Engineer: The target is glutaredoxin from Gammaproteobacteria: MSDKVKITMYASEYCSYCMAARMLLKKKGVDYDEVLVTDDPALREEMERRSNRTSVPQIFIADQAIGGFDELYELEESGELDRILNQQQDITSN

The starting nanobody is: QVQLQESGGGLVQAGGSLRLSCAASGNTDGILLTGWYRQAPGKEREFVASIFSSGGTIYADSVKGRFTISRDNAKNTVYLQMNSLKPEDTAVYYCAVLSADTGGGGGIYQYWGQGTQVTVSS

Co-folded model of the target and the binder:
Amino acid sequence: MSDKVKITMYASEYCSYCMAARMLLKKKGVDYDEVLVTDDPALREEMERRSNRTSVPQIFIADQAIGGFDELYELEESGELDRILNQQQDITSN
Amino acid sequence: QVQLQESGGGLVQAGGSLRLSCAASGNTDGILLTGWYRQAPGKEREFVASIFSSGGTIYADSVKGRFTISRDNAKNTVYLQMNSLKPEDTAVYYCAVLSADTGGGGGIYQYWGQGTQVTVSS
Repeated sequence: MSDKVKITMYASEYCSYCMAARMLLKKKGVDYDEVLVTDDPALREEMERRSNRTSVPQIFIADQAIGGFDELYELEESGELDRILNQQQDITSN
Repeated sequence: QVQLQESGGGLVQAGGSLRLSCAASGNTDGILLTGWYRQAPGKEREFVASIFSSGGTIYADSVKGRFTISRDNAKNTVYLQMNSLKPEDTAVYYCAVLSADTGGGGGIYQYWGQGTQVTVSS
């Protein structure tokens, strides 16, 4: 199965880790869909079901869980986030 | 293309252990992330654990401390060691990968295995 990859971040408006994740993704020039779970029990349940975690943020590439800000930051420090995101640059030009 | 074959499922009593394997074949050089997901009857598929090519790991809250994900690069195989199994762990477990296109077109692709059944009896 080979489909165009989508990045999704479940977040809340006032969460510091969500702000840090937004800043990192913006710095890397990444398009992503943000799902705000603030005051939305159905979206929070969706996040918890998909990630099997209760905290924000939770980041997905396609259907696959990347984790929250700590995991995203470790990927950035290792250079692995750049490997992932370089492929998405082609996707956004579609 | 990447092909995935899960194995190691079965019937086990509560408190027992199983080790699942996800063997990858095909164009595996681009694999960035391998994960395990599970789906119980009548429920939606949910995340269990994943491992990045760098070795970093992520666990769902419900399995942390009981399950361990690991990788054997020589065999292109990712393992899920499941200890202290509970009836609520009963599900079909799917392996999934996120892979970069190494053929020159770019892009990131997702591949899924066909699943292996885990049944935990009380």

Analyst: Every structure and binding effect discussed here is computed, not measured.

Engineer: Numbering each chain sequentially, does binding survive the nanobody mutations Gly56→Leu and Ile58→Pro intact?

Analyst: Yes, and it is predicted to improve, so this becomes the baseline. In CDR2, Gly56 has no steady contact, whereas leucine rests against the target's helical Glu71, Glu74 and Leu75. Pro58 keeps isoleucine's contact with target Glu71 but gives up Ile66 and Gly67. Leucine's added nonpolar surface may explain the gain, though neither mutation is tested alone.

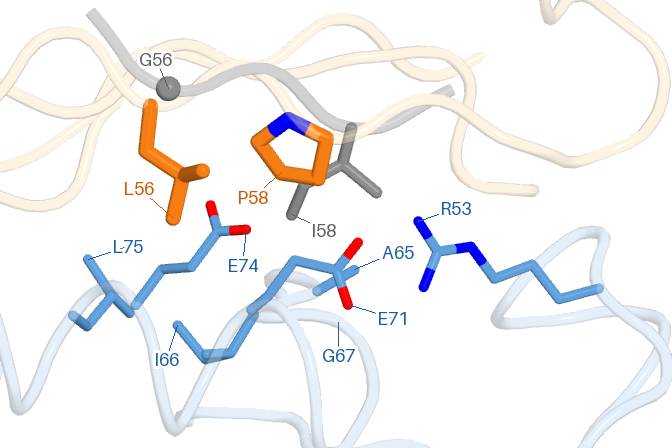
Gly56→Leu and Ile58→Pro near target Ile66, Glu71, Glu74 and Leu75, with old side chains gray, new ones orange and target residues blue. Only one of the repeated predictions is pictured each time, with dashes for its possible hydrogen bonds; a bond that most other predictions lack is treated as absent in the text.

Engineer: Does adding Leu33→Phe, Ser54→Arg and Ile108→Leu enhance binding?

Analyst: No, predicted binding drops sharply, with no reliable pose. In the baseline, Leu33 grazes target Gln64 and Ile66, Ser54 sits against Glu80, and CDR3's Ile108 meets Val5, Ile84 and Gln87. Larger or differently branched side chains may fit these spots poorly.

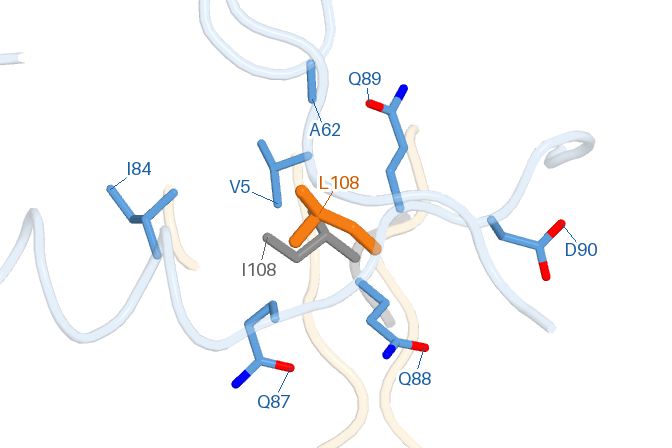
Ile108→Leu near target Val5, Ile84 and Gln87.

Engineer: Is Leu32→Phe with Leu98→Pro an upgrade or a downgrade?

Analyst: A large predicted downgrade, leaving the complex uncertain. CDR1's Leu32 lies against target Ile84, and CDR3's Leu98 against Ile61 and Gln64. An aromatic ring might crowd the first site, while proline could distort CDR3's backbone.

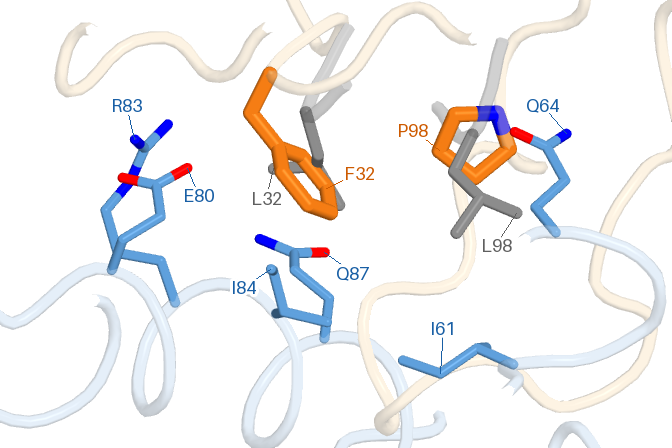
Leu32→Phe and Leu98→Pro, overlaid on the baseline pose, near target Ile61, Gln64 and Ile84.

Engineer: Could Ser53→Ala, Val97→Ala, Gly107→Arg and Ile108→Gln boost binding?

Analyst: Yes, predicted binding improves, and all four carry forward. Gln108 keeps contact with target Val5, adds Asn86, and hydrogen-bonds to the backbone of Arg83 and Ile84. Ala53 trades serine's bonds to target Glu80 and Arg83 for a backbone bond to Glu80, which the binder's Ser54 now also bonds. Ala97 loses valine's backbone bond to target Gln64, and Arg107 only brushes Asn86. The new polar contacts may outweigh the losses, but no single mutation earns the credit.

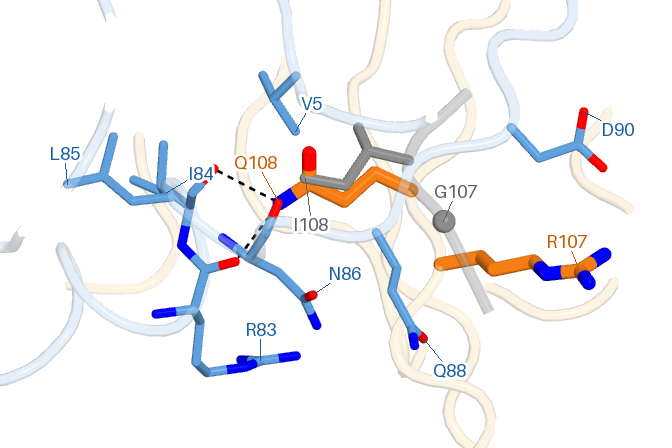
Ile108→Gln and Gly107→Arg near target Val5, Arg83, Ile84 and Asn86.

Engineer: What do Leu56→Arg, Pro58→Gly and Tyr109→Phe do to affinity?

Analyst: They greatly reduce predicted affinity, and no dependable pose emerges. Arginine might seem suited to the target's Glu71 and Glu74, but it replaces a leucine that also covers Leu75. Glycine removes the proline ring lying against Glu71 and may loosen CDR2. Tyr109 has no steady contact to lose.

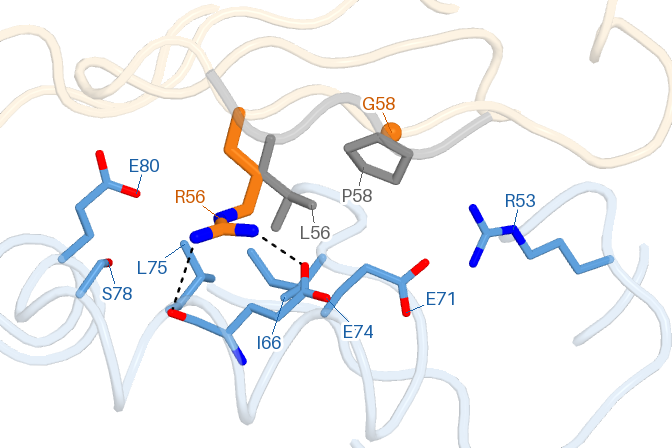
Leu56→Arg and Pro58→Gly near target Glu71, Glu74 and Leu75.

Engineer: Does binding survive Gly30→Arg, Pro58→Phe, Tyr59→Phe and Tyr109→Leu intact?

Analyst: No, it weakens greatly in the prediction, with no clear placement. Gly30 skims target Arg83, so arginine could bring like charges together. Phe58 may be too bulky beside target Glu71. Tyr59 bonds to target Arg53 through its backbone, which phenylalanine retains, and Tyr109 makes no lasting contact, so those two are less obvious suspects.

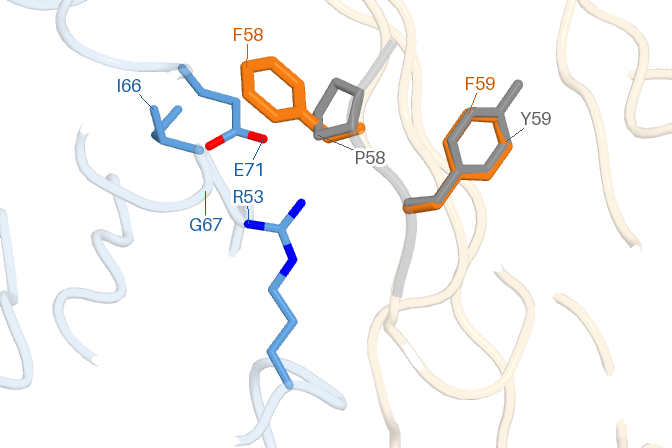
Pro58→Phe and Tyr59→Phe, overlaid on the baseline pose, near target Arg53 and Glu71.

Engineer: Do Ala97→Ser, Gly106→His and Tyr109→His enhance binding?

Analyst: No, modelled binding is far poorer and the pose is unresolved. Of these CDR3 residues, only Gly106 has a firm contact, a backbone hydrogen bond to target Asn86; Ala97 just grazes Gln64. Histidine may restrict a loop shape that glycine allows.

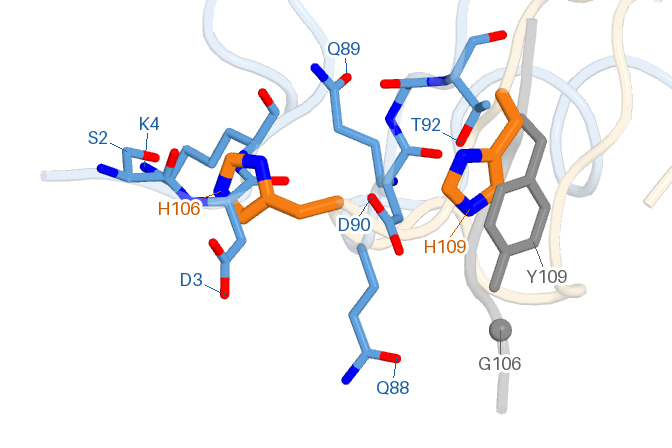
Gly106→His and Tyr109→His, overlaid on the baseline pose, near target Asp3, Gln88 and Asp90.

Engineer: Is Ser54→Asn with Gly106→Ser an upgrade or a downgrade?

Analyst: A steep downgrade, by prediction, with no trustworthy pose. Ser54 bonds to target Glu80 through both backbone and hydroxyl, a geometry that the longer asparagine may not reproduce. Ser106 could also disturb the backbone bond to target Asn86.

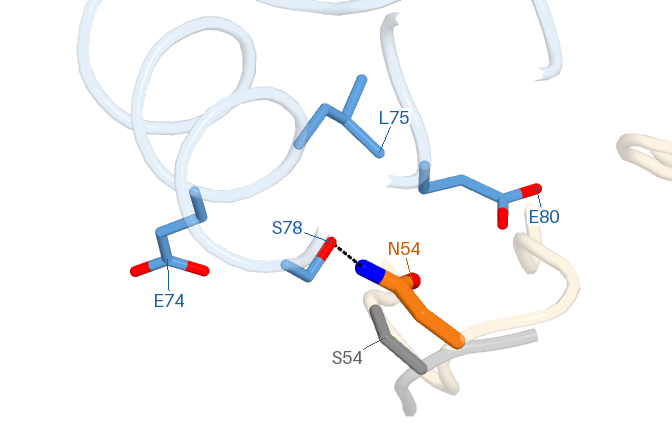
Ser54→Asn near target Ser78 and Glu80.

Engineer: Could Leu98→Arg, Gln108→Arg and Tyr109→Asp boost binding?

Analyst: No, they are expected to cut it severely, and the binder finds no settled position. Leu98 now only skims target Gln64, while Gln108 sits against Val5 and bonds to the backbone of Arg83 and Ile84. With Asp109, three charges enter CDR3, which may suit this partly nonpolar patch badly.

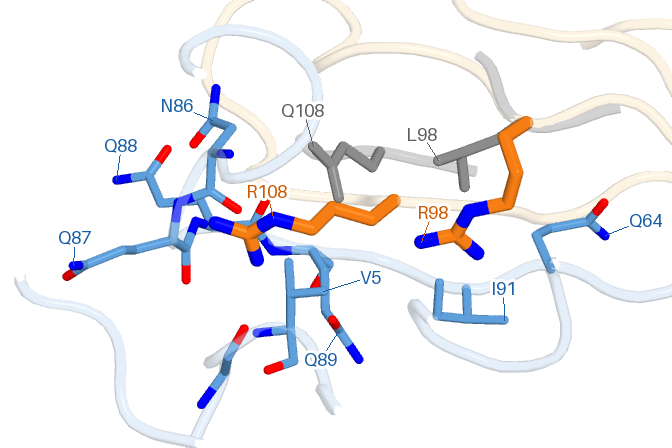
Gln108→Arg and Leu98→Arg, overlaid on the baseline pose, near target Val5, Gln64 and Asn86.

Engineer: What do Leu56→Gly, Pro58→Tyr, Asp101→Gly and Gln108→Ile do to affinity?

Analyst: They lower predicted affinity a great deal, leaving no convincing pose. Gly56 removes leucine's cover of the target helix, Tyr58 adds bulk by Glu71, and Ile108 cannot make glutamine's side-chain hydrogen bonds. Asp101 has no steady contact. The blame cannot be divided.

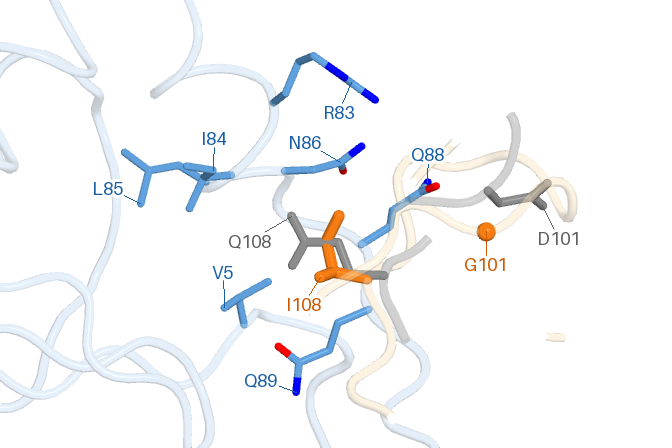
Gln108→Ile and Asp101→Gly, overlaid on the baseline pose, near target Val5, Arg83 and Ile84.

Engineer: Does binding survive Gln108→Ile and Gln110→Glu intact?

Analyst: No, predicted binding weakens greatly. Neither new residue holds a steady contact, and the binder's Tyr37 loses its bond to target Gln64. The baseline's Gln110 hydrogen-bonds to target Asp63 and Gln64; glutamate lacks its donor group and may be repelled by Asp63.

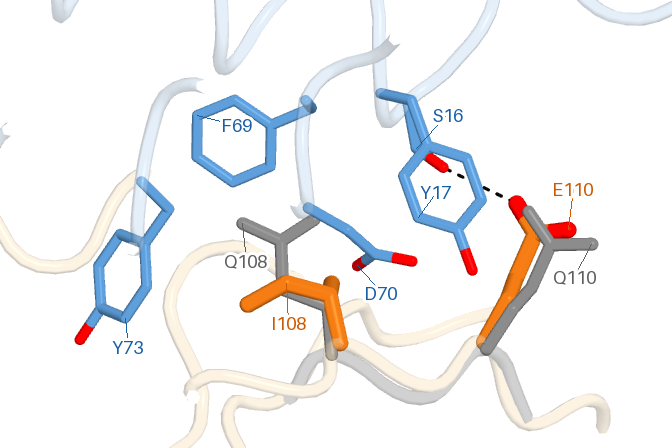
Gln108→Ile and Gln110→Glu, with the baseline binder overlaid on the new pose, near target Tyr17, Phe69 and Tyr73.

Engineer: Do Ser54→His, Gly106→Ser and Tyr109→Asn enhance binding?

Analyst: No, computed binding falls steeply, without a credible pose. Histidine puts a ring where serine's small hydroxyl meets target Glu80, and Tyr109 has no bond to lose. This poor result shares Gly106→Ser with the Asn54 variant, so either position 54 or 106 could be responsible.

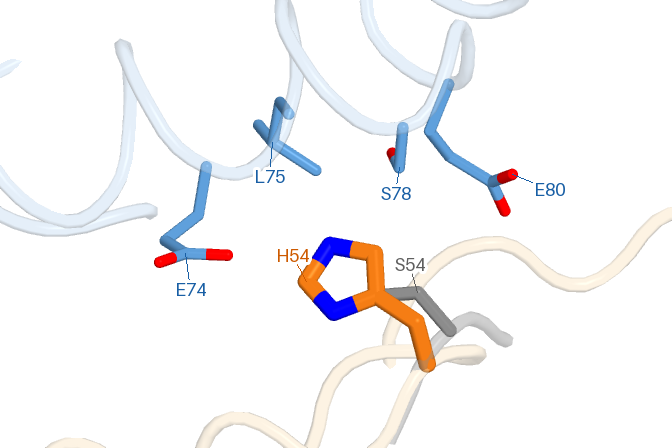
Ser54→His near target Leu75, Ser78 and Glu80.

Engineer: Is the combination of Ala100→Gly, Gln108→Ile and Tyr109→Gln an upgrade or a downgrade?

Analyst: A large predicted upgrade, and the new baseline. Ile108 gives up glutamine's hydrogen bonds and nestles against target Val5, Ile61, Gln87 and Gln88. The binder's Leu98 regains target Ile61, and its Ala96 and Ala97 engage Gln64, although the bonds from its Tyr37 to Gln64 and Gly106 to Asn86 go. Gly100 only brushes the target, and Gln109 has no steady contact. CDR3 seems to reseat around a nonpolar cluster. Since Gln108→Ile also appears in two much poorer variants, its value probably depends on the accompanying residues.

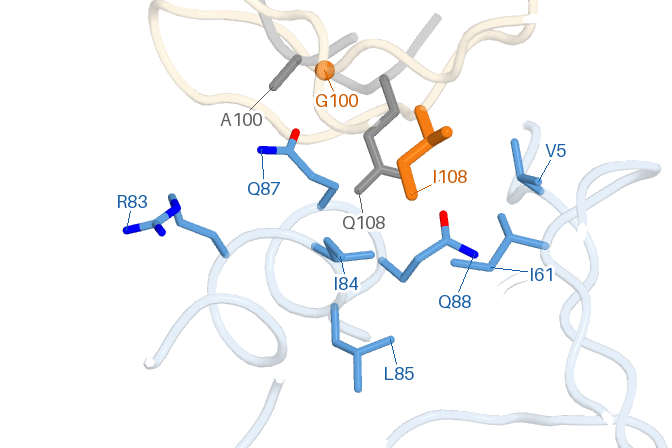
Gln108→Ile and Ala100→Gly near target Val5, Ile61, Gln87 and Gln88.

Engineer: Could Phe52→Val, Tyr59→Gln, Gly106→His and Arg107→Ser boost binding?

Analyst: No, a major loss is predicted, with the placement in doubt. CDR2's Phe52 spans target Ile66, Leu75, Glu80 and Ile84, and valine is probably too small to bridge them. Tyr59 supplies a backbone bond to target Arg53, while Gly106 and Arg107 make only glancing contact.

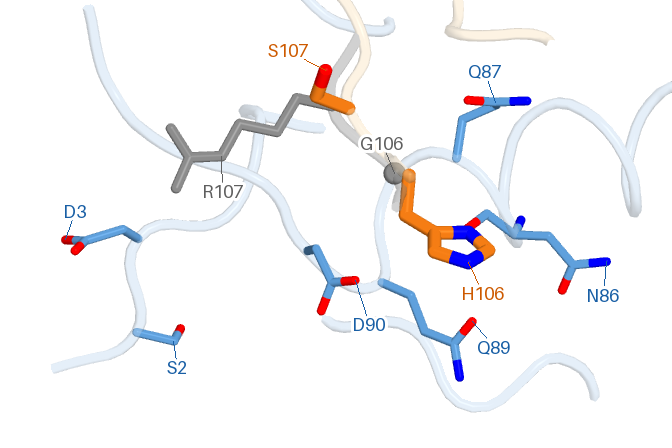
Gly106→His and Arg107→Ser near target Asp3 and Gln87.

Engineer: What do Leu56→Trp, Tyr59→Asn and Asp101→Asn do to affinity?

Analyst: They reduce modelled affinity sharply, and no firm pose remains. Tryptophan may overfill leucine's place against target Glu71, Glu74 and Leu75. Asn59 could unsettle the backbone that bonds to target Arg53, while Asp101 merely skims Gln87.

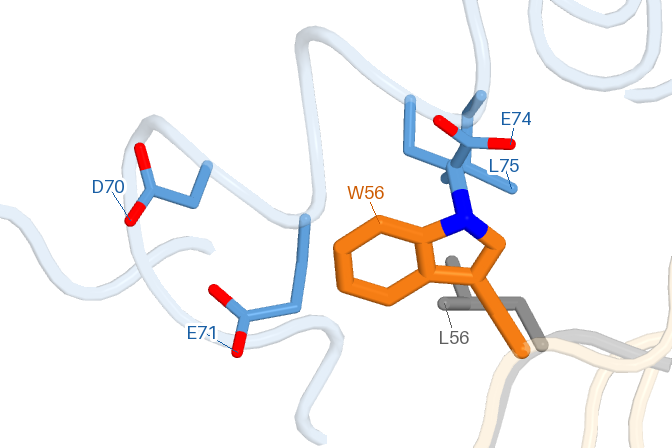
Leu56→Trp near target Glu71, Glu74 and Leu75.

Engineer: Does binding survive Phe52→Thr and Ile108→Val intact?

Analyst: No, it is predicted to weaken drastically, with no reliable complex. Threonine replaces the ring covering target Ile66, Leu75 and Ile84, and valine shortens the side chain reaching Val5 and Ile61. Both probably leave nonpolar surface unfilled.

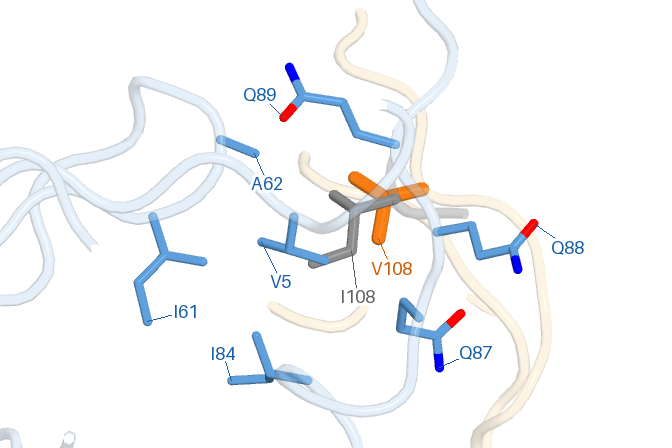
Ile108→Val near target Val5, Ile61 and Gln87.

Engineer: Which design is best overall?

Analyst: The baseline from the Ala100→Gly step, predicted to bind far better than the start, with a confident interface. It carries Ser53→Ala, Gly56→Leu, Ile58→Pro, Val97→Ala, Ala100→Gly, Gly107→Arg and Tyr109→Gln, with isoleucine restored at 108: QVQLQESGGGLVQAGGSLRLSCAASGNTDGILLTGWYRQAPGKEREFVASIFASGLTPYADSVKGRFTISRDNAKNTVYLQMNSLKPEDTAVYYCAALSGDTGGGGRIQQYWGQGTQVTVSS

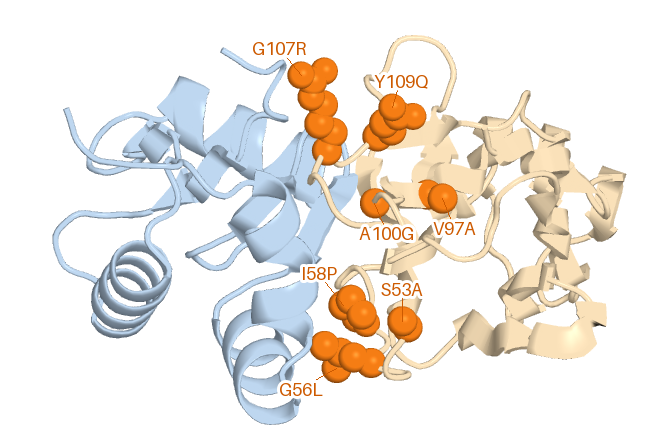
The final complex, with the target pale blue, the binder pale orange and side chains that differ from the start as orange spheres.

Engineer: What does this target want from a binder?

Analyst: The predictions favor well-fitted nonpolar side chains: aromatic Phe52 over target Ile66, Leu75 and Ile84, Leu56 and compact Pro58 against the helix bearing Glu71, Leu32 on Ile84, and Leu98 and Ile108 around Ile61.

They also favor a small hydroxyl at binder position 54 for target Glu80, and a neutral amide at 110 for Asp63 and Gln64. The framework contributes throughout, with Tyr37 and Phe47 at target Ala65, Glu44 pairing with Arg49, and Asp61 and Ser62 bonding to Asn52.

They argue against shrinking binder Phe52, enlarging Ser54, putting aromatics at 58, replacing Leu56 or Gly106, and placing an acid beside target Asp63. Each of those changes comes bundled with others, so the warnings remain inferences.